# Tuning a helical minibinder against methionine--tRNA ligase

The target was methionine--tRNA ligase from candidate phyla bacteria, possibly a single domain of the enzyme. Its site combined strands bearing nonpolar and charged side chains with loops rich in glutamate.

Target sequence: MATIDDFHKIEMKVGTIISTEEIEGSDKLLKLKVDFGEESPRQVLSGIKNKVSTEALVGKQFPFVTNLEPRKMMGLESQAMILGAGDGEVFALFNPTNEVPSGTKLK

Starting binder, 76 residues: LTKRDRRLLPIFKRILKGYIKNGGNEETRKDLKNLKKLLKKMLKKNPKFLKEFRKILKKYKKLSKIFKKKRKKKKR

Modelled complex:
Amino acid sequence: MATIDDFHKIEMKVGTIISTEEIEGSDKLLKLKVDFGEESPRQVLSGIKNKVSTEALVGKQFPFVTNLEPRKMMGLESQAMILGAGDGEVFALFNPTNEVPSGTKLK
Amino acid sequence: LTKRDRRLLPIFKRILKGYIKNGGNEETRKDLKNLKKLLKKMLKKNPKFLKEFRKILKKYKKLSKIFKKKRKKKKR
């Protein structure tokens, strides 16, 4: 069972997706560039290519986990993780009910 | 101005400042190019925003070459 201290170890922030790019050799991964209010956007890799349209992503805000160790996939680095809900054929992403500054914490 | 337009222009300014600070690395240049495309699509229907966008680019003349392409303009 997780404790509140365990929950506080995870940092989650609202990010604004500024671009998407397909990754050569992958039919599932998208490369996202995401603004978190930092000096430069982060690169994020996510297996959502066939699950959402780019029009639903670019210029919009989503929740991300921002303090995981960077992961390498297909020779590229991923620096955050977008939150999604789904178990196979059902999939959804989340938007804030109101727009907030990039980098606003989730709690 | 819409709330979306207000949010994206500060992001562009922030990334542009980072580009100037870091001496124009390729990753930041690519980010600016992509954000310019997004802003250009949104600014198409809002001339006031386009004026502000162009003012930012003019202030940072070094970066305007990136958005006008590497190739010289063809003479007509």

All structures and outcomes here were computed, and none was checked by experiment.

Initially, binder helix 1 laid I11 against target T16 and D35, and I15 against target P41. Its R7, R14 and K21 formed salt bridges with target E99, D35 and E39, respectively. On helix 2, E27 and D31 paired with target K33, while L35 covered target I18.

Each mutant was made from and compared with the working design, meaning the best so far. Residues belong to the binder unless marked as the target's.

## Mutant 1

K3->R + L8->T + I15->R lowered predicted affinity. In helix 1, K3 and L8 had only grazed target E99 and T16, while I15 had rested on target P41. The mutant could not be placed reliably, but a charge facing that nonpolar proline ring was a plausible liability.

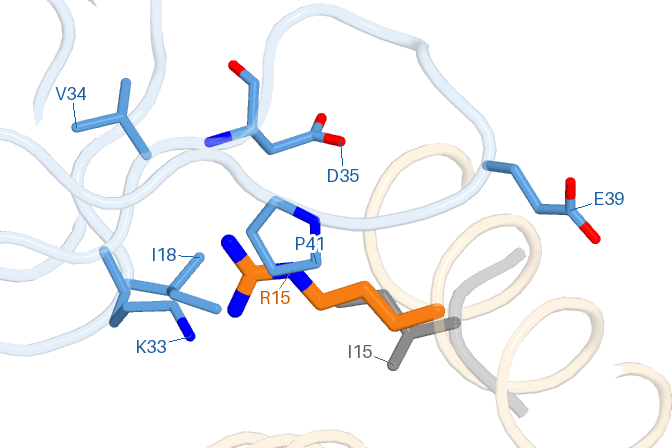
I15->R overlaid on the earlier pose near target D35, E39 and P41, with the old side chain gray, the new one orange and target residues blue. In every panel, a dashed line is a polar contact in that particular model; the text goes by what most predictions agree on, which may be fewer bonds.

## Mutant 2

With R4->D + I15->Y + L38->A, predicted affinity stayed about level. D4 kept the contact with target G59 and added a salt bridge to target K60. Y15 spread over the target's E39 to P41 loop and hydrogen-bonded to its D35, whereas A38 no longer reached target V58. Gains and losses may have cancelled, and the mutations were not kept.

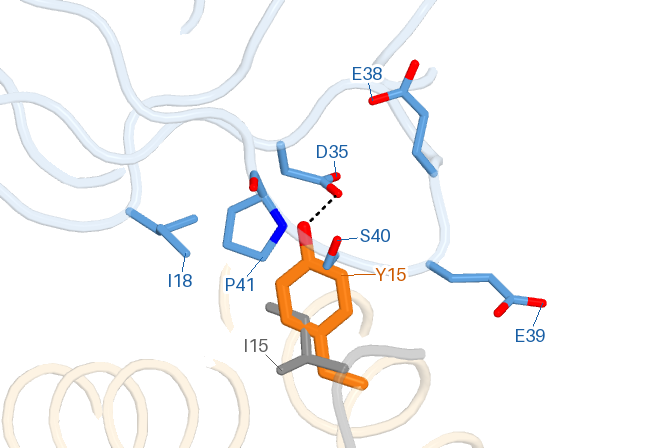
I15->Y beside target D35, E39, S40 and P41.

## Mutant 3

R7->K + E27->W + N34->S made the modelled interface deteriorate. R7 and E27 had paired with target E99 and K33, and N34 had touched target S19. No dependable binding mode emerged. Lysine preserved the charge at position 7, so losing the acid at 27 may have mattered more.

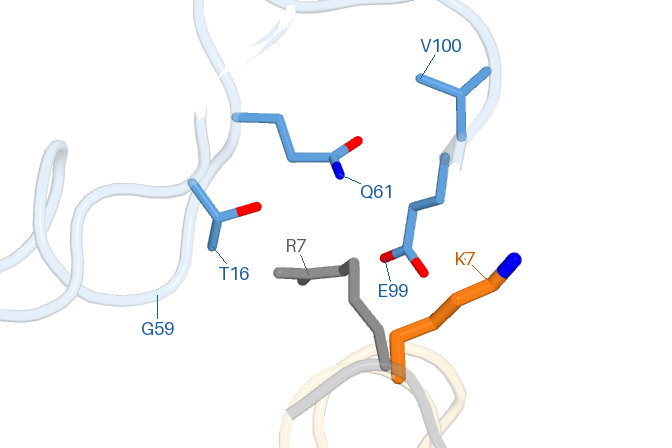
R7->K near target T16, Q61 and E99.

## Mutant 4

For R4->S + R14->Y + D31->E, predicted affinity was lower. R14 had bridged to target D35, leaned on target G37 and hydrogen-bonded to the backbone of target E38. The new contacts were uncertain, but tyrosine lacks the positive charge that suited this acidic stretch.

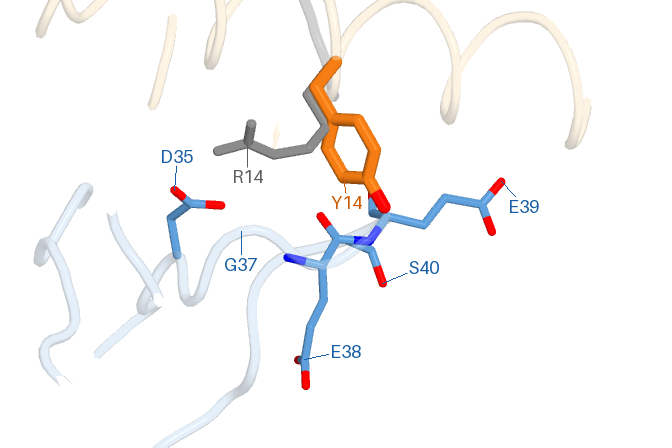
R14->Y superimposed on the earlier pose, with target D35, G37 and E38.

## Mutant 5

The modelled interface deteriorated with R14->L + D31->N + N34->D. Neutral residues replaced the partners of target D35 and K33, and the binder found no convincing position. Removing salt bridges from both helices at once was a likely cause.

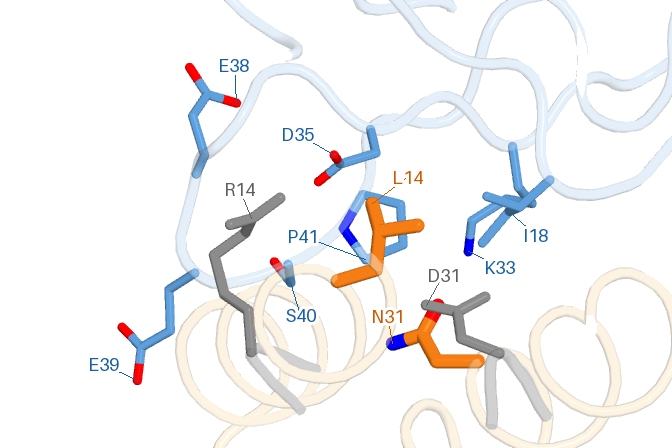
R14->L + D31->N laid over the earlier pose near target K33, D35 and P41.

## Mutant 6

R4->W + K30->N + N34->T left the modelled interface about as good as before. W4 extended from target G59 onto target K60 and Q61. N30 gave up a salt bridge to target E21 but also escaped the like charge of target K31, perhaps an even trade. T34 only skimmed target S19. The working design stood.

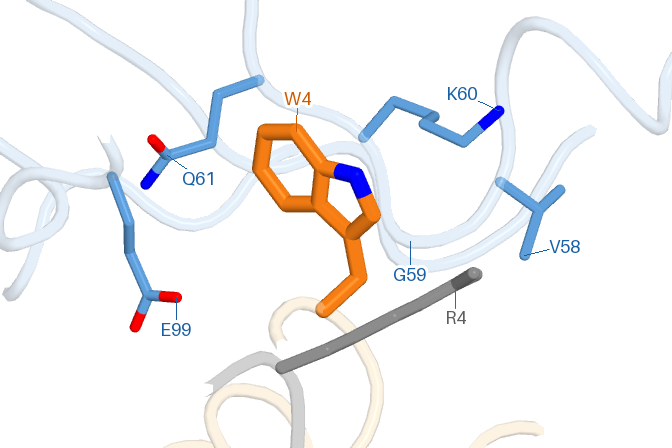
R4->W alongside target G59, K60 and Q61.

## Mutant 7

Predicted affinity hardly moved with R7->T + L9->I + L38->A, which was not carried forward. T7 held target E99 through a hydrogen bond in place of the salt bridge, and position 9 stayed off the interface. Contact with target V58 again disappeared while I11 gained target I18, suggesting that L38 was dispensable.

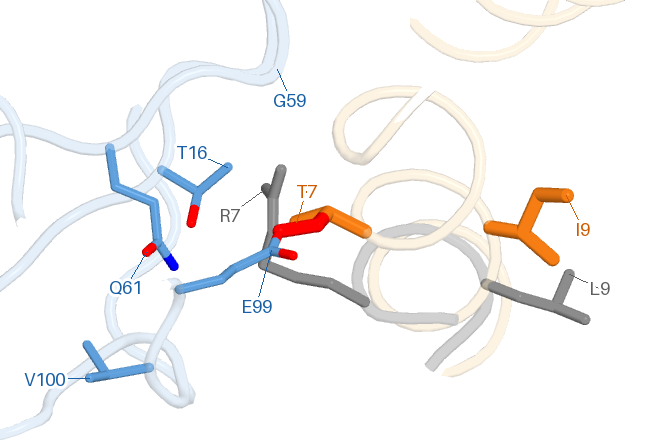
R7->T + L9->I, shown with target T16, Q61 and E99.

## Mutant 8

R7->E + R14->K + I15->F gave lower predicted affinity. Without a trustworthy placement, the old contacts were the only guide. E7 would have faced the like charge of target E99, and K14 may have been unable to span target D35 and the E38 backbone as arginine's broad tip had.

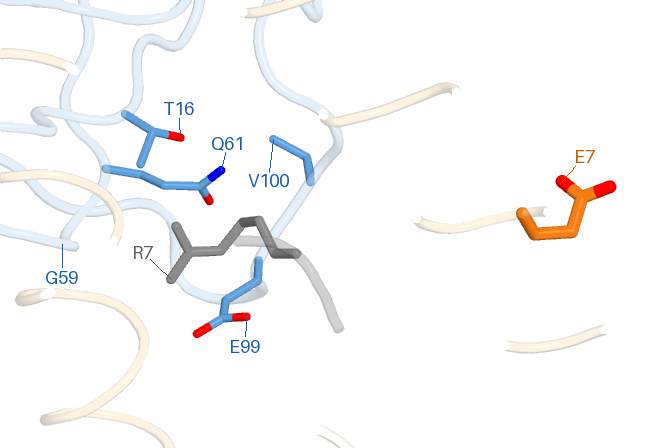
R7->E mapped onto the earlier pose near target Q61 and E99.

## Mutant 9

After I11->L + N22->S + K30->I, the modelled interface deteriorated. I11 had sat against target T16 and D35, N22 had brushed target E39, and K30 had paired with target E21. Their replacements could not be located with confidence. Since mutant 6 had tolerated losing K30, altered branching at position 11 was one suspect, and a greasy I30 among charges another.

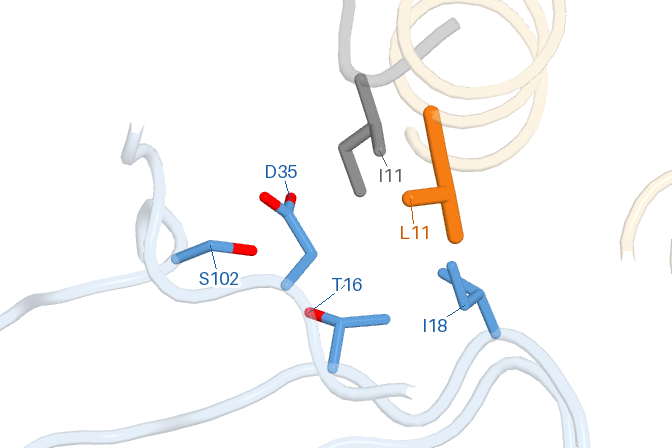
I11->L among target T16, I18 and D35.

## Mutant 10

Predicted affinity fell with R14->E + K21->R + D31->E. All three original residues had formed salt bridges, and only position 14 changed sign. Repulsion from target D35 and the adjoining acidic loop seemed the simplest explanation, although the bound arrangement was unresolved.

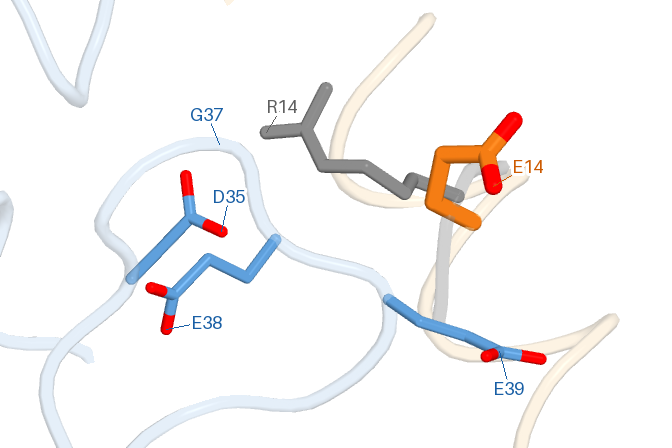
R14->E set on the earlier pose beside target D35, E38 and E39.

## Mutant 11

R4->V + E27->R + N34->S probably lowered predicted affinity. The binder's position was poorly defined, so the fate of its contacts with target G59 and S19 was unclear. R27 would have turned an attraction to target K33 into repulsion, consistent with mutant 3.

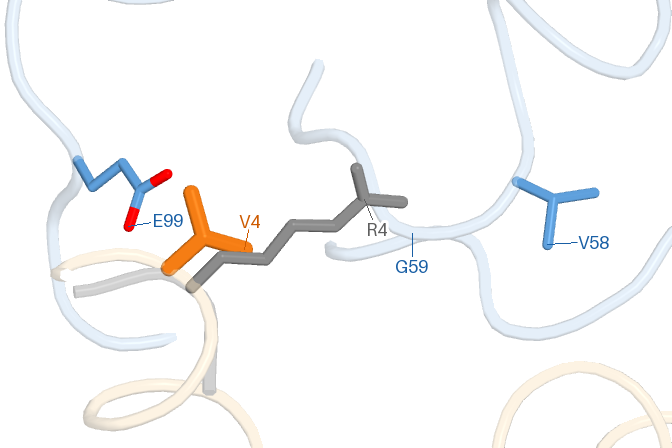
R4->V overlaid on the earlier pose near target V58 and G59.

## Mutant 12

With R7->Q + R14->N + K21->A, the modelled interface deteriorated. Helix 1 lost the positive partners of target E99, D35 and E39, and no clear docking remained. Neutral side chains apparently could not replace that charge complementarity.

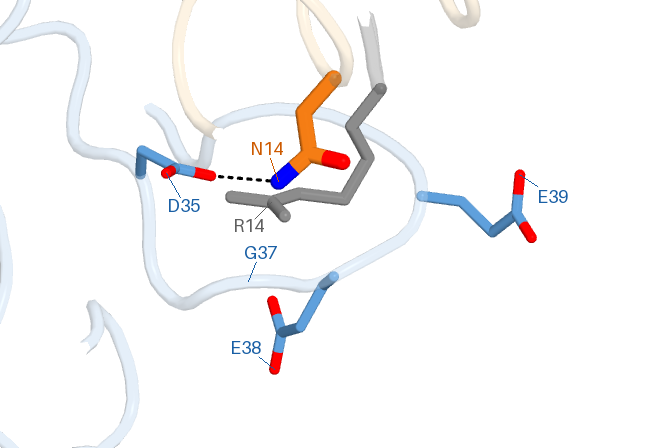
R14->N near target D35, G37 and E38.

## Mutant 13

Predicted affinity came out lower for R14->Q + K21->R + N22->R. Positions 21 and 22 had lain by target E39, where extra positive charge might seem useful, yet the complex was left uncertain. Charge farther along the helix seemingly could not substitute for R14's hold on target D35.

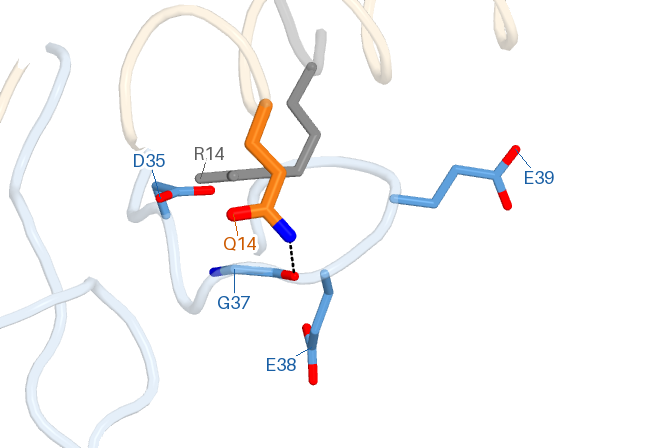
R14->Q with target D35, E38 and E39.

## Mutant 14

K3->A + P10->R + F49->E gave far higher predicted affinity and became the working design. P10 had made no lasting contact, whereas R10 formed a salt bridge with target E99. R7 also settled onto target T16, and L8 and I11 onto target I18, while N34 and L38 lost target S19 and V58.

Proline disrupts helical hydrogen bonding, so replacing it may have let helix 1 seat better. A3 still only grazed target E99, and position 49 in helix 3 stayed off the target. That made R10 the most visible change, but no mutant tested it alone.

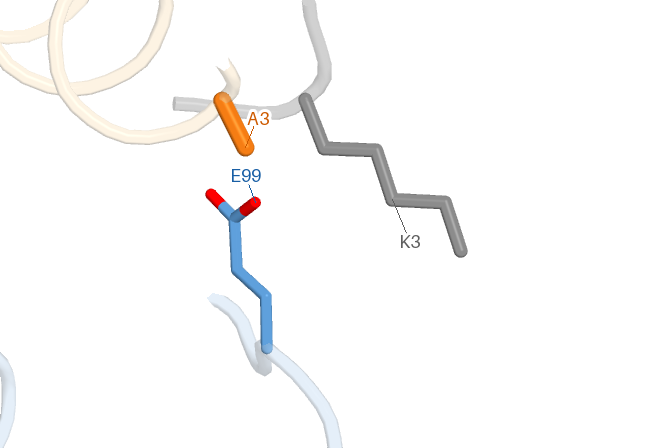
K3->A near target E99.

## Mutant 15

The modelled interface deteriorated sharply with R4->L + R7->Q + D31->I. In the new working design, R7 had bridged to target E99, lain across target T16 and Q61, and hydrogen-bonded to the backbone of target G59. D31 had engaged target K33 and P41. The mutant lacked a credible placement, plausibly because both helices lost charged anchors.

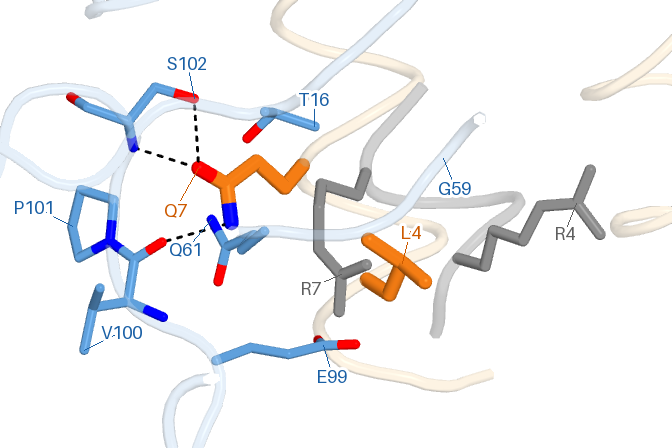
R7->Q + R4->L with target T16, G59, Q61 and E99.

## Mutant 16

I15->L + T28->L + R29->E improved the modelled interface and was kept. L15 rested on target P41 as isoleucine had. On helix 2, T28 had just brushed target S40, while L28 lightly touched target E39, S40 and P41. Position 29 remained out of contact. Better nonpolar cover around the proline was possible, but these small shifts did not clearly explain the gain.

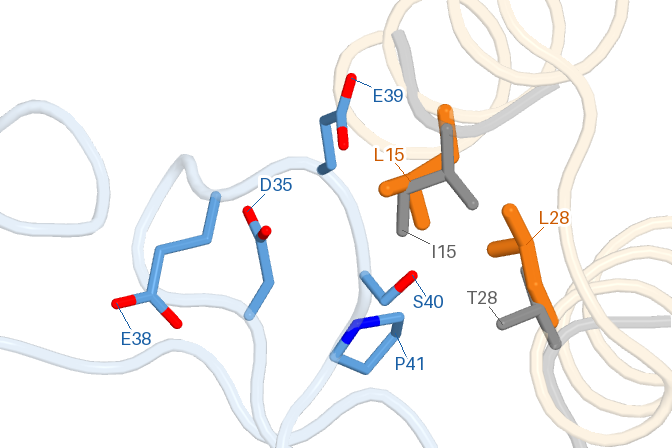
I15->L + T28->L beside target E39, S40 and P41.

## What the target wants from a binder

The best design was mutant 16, carrying K3->A + P10->R + I15->L + T28->L + R29->E + F49->E. Its interface was confidently modelled, and its predicted affinity was far higher than at the start.

Final sequence: LTARDRRLLRIFKRLLKGYIKNGGNEELEKDLKNLKKLLKKMLKKNPKELKEFRKILKKYKKLSKIFKKKRKKKKR

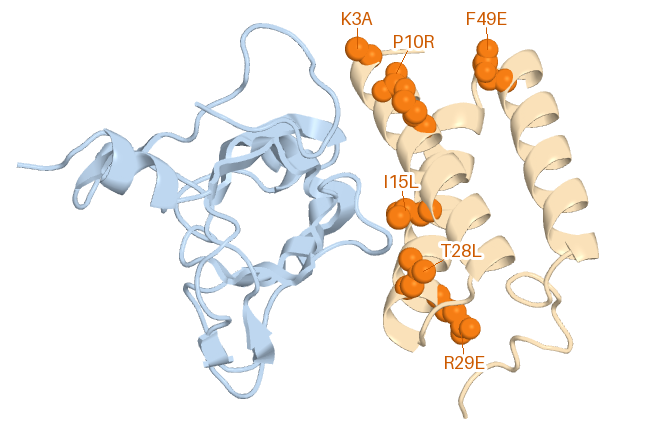
The final complex, with the target pale blue, the binder pale orange and side chains differing from the start as orange spheres.

The predictions favored a nonpolar center, with L8, I11 and L35 around target I18 and L15 on target P41. Matching charges surrounded it: R7 and R10 at target E99, R14 at target D35, and the acidic E27 and D31 at target K33. Positions 4, 30 and 38 appeared more forgiving.

They disfavored replacing R14 or D31, and probably E27, although those mutations always came with others. They also suggested avoiding proline within helix 1, a positive charge at position 15, and charge reversals opposite target D35, E99 or K33.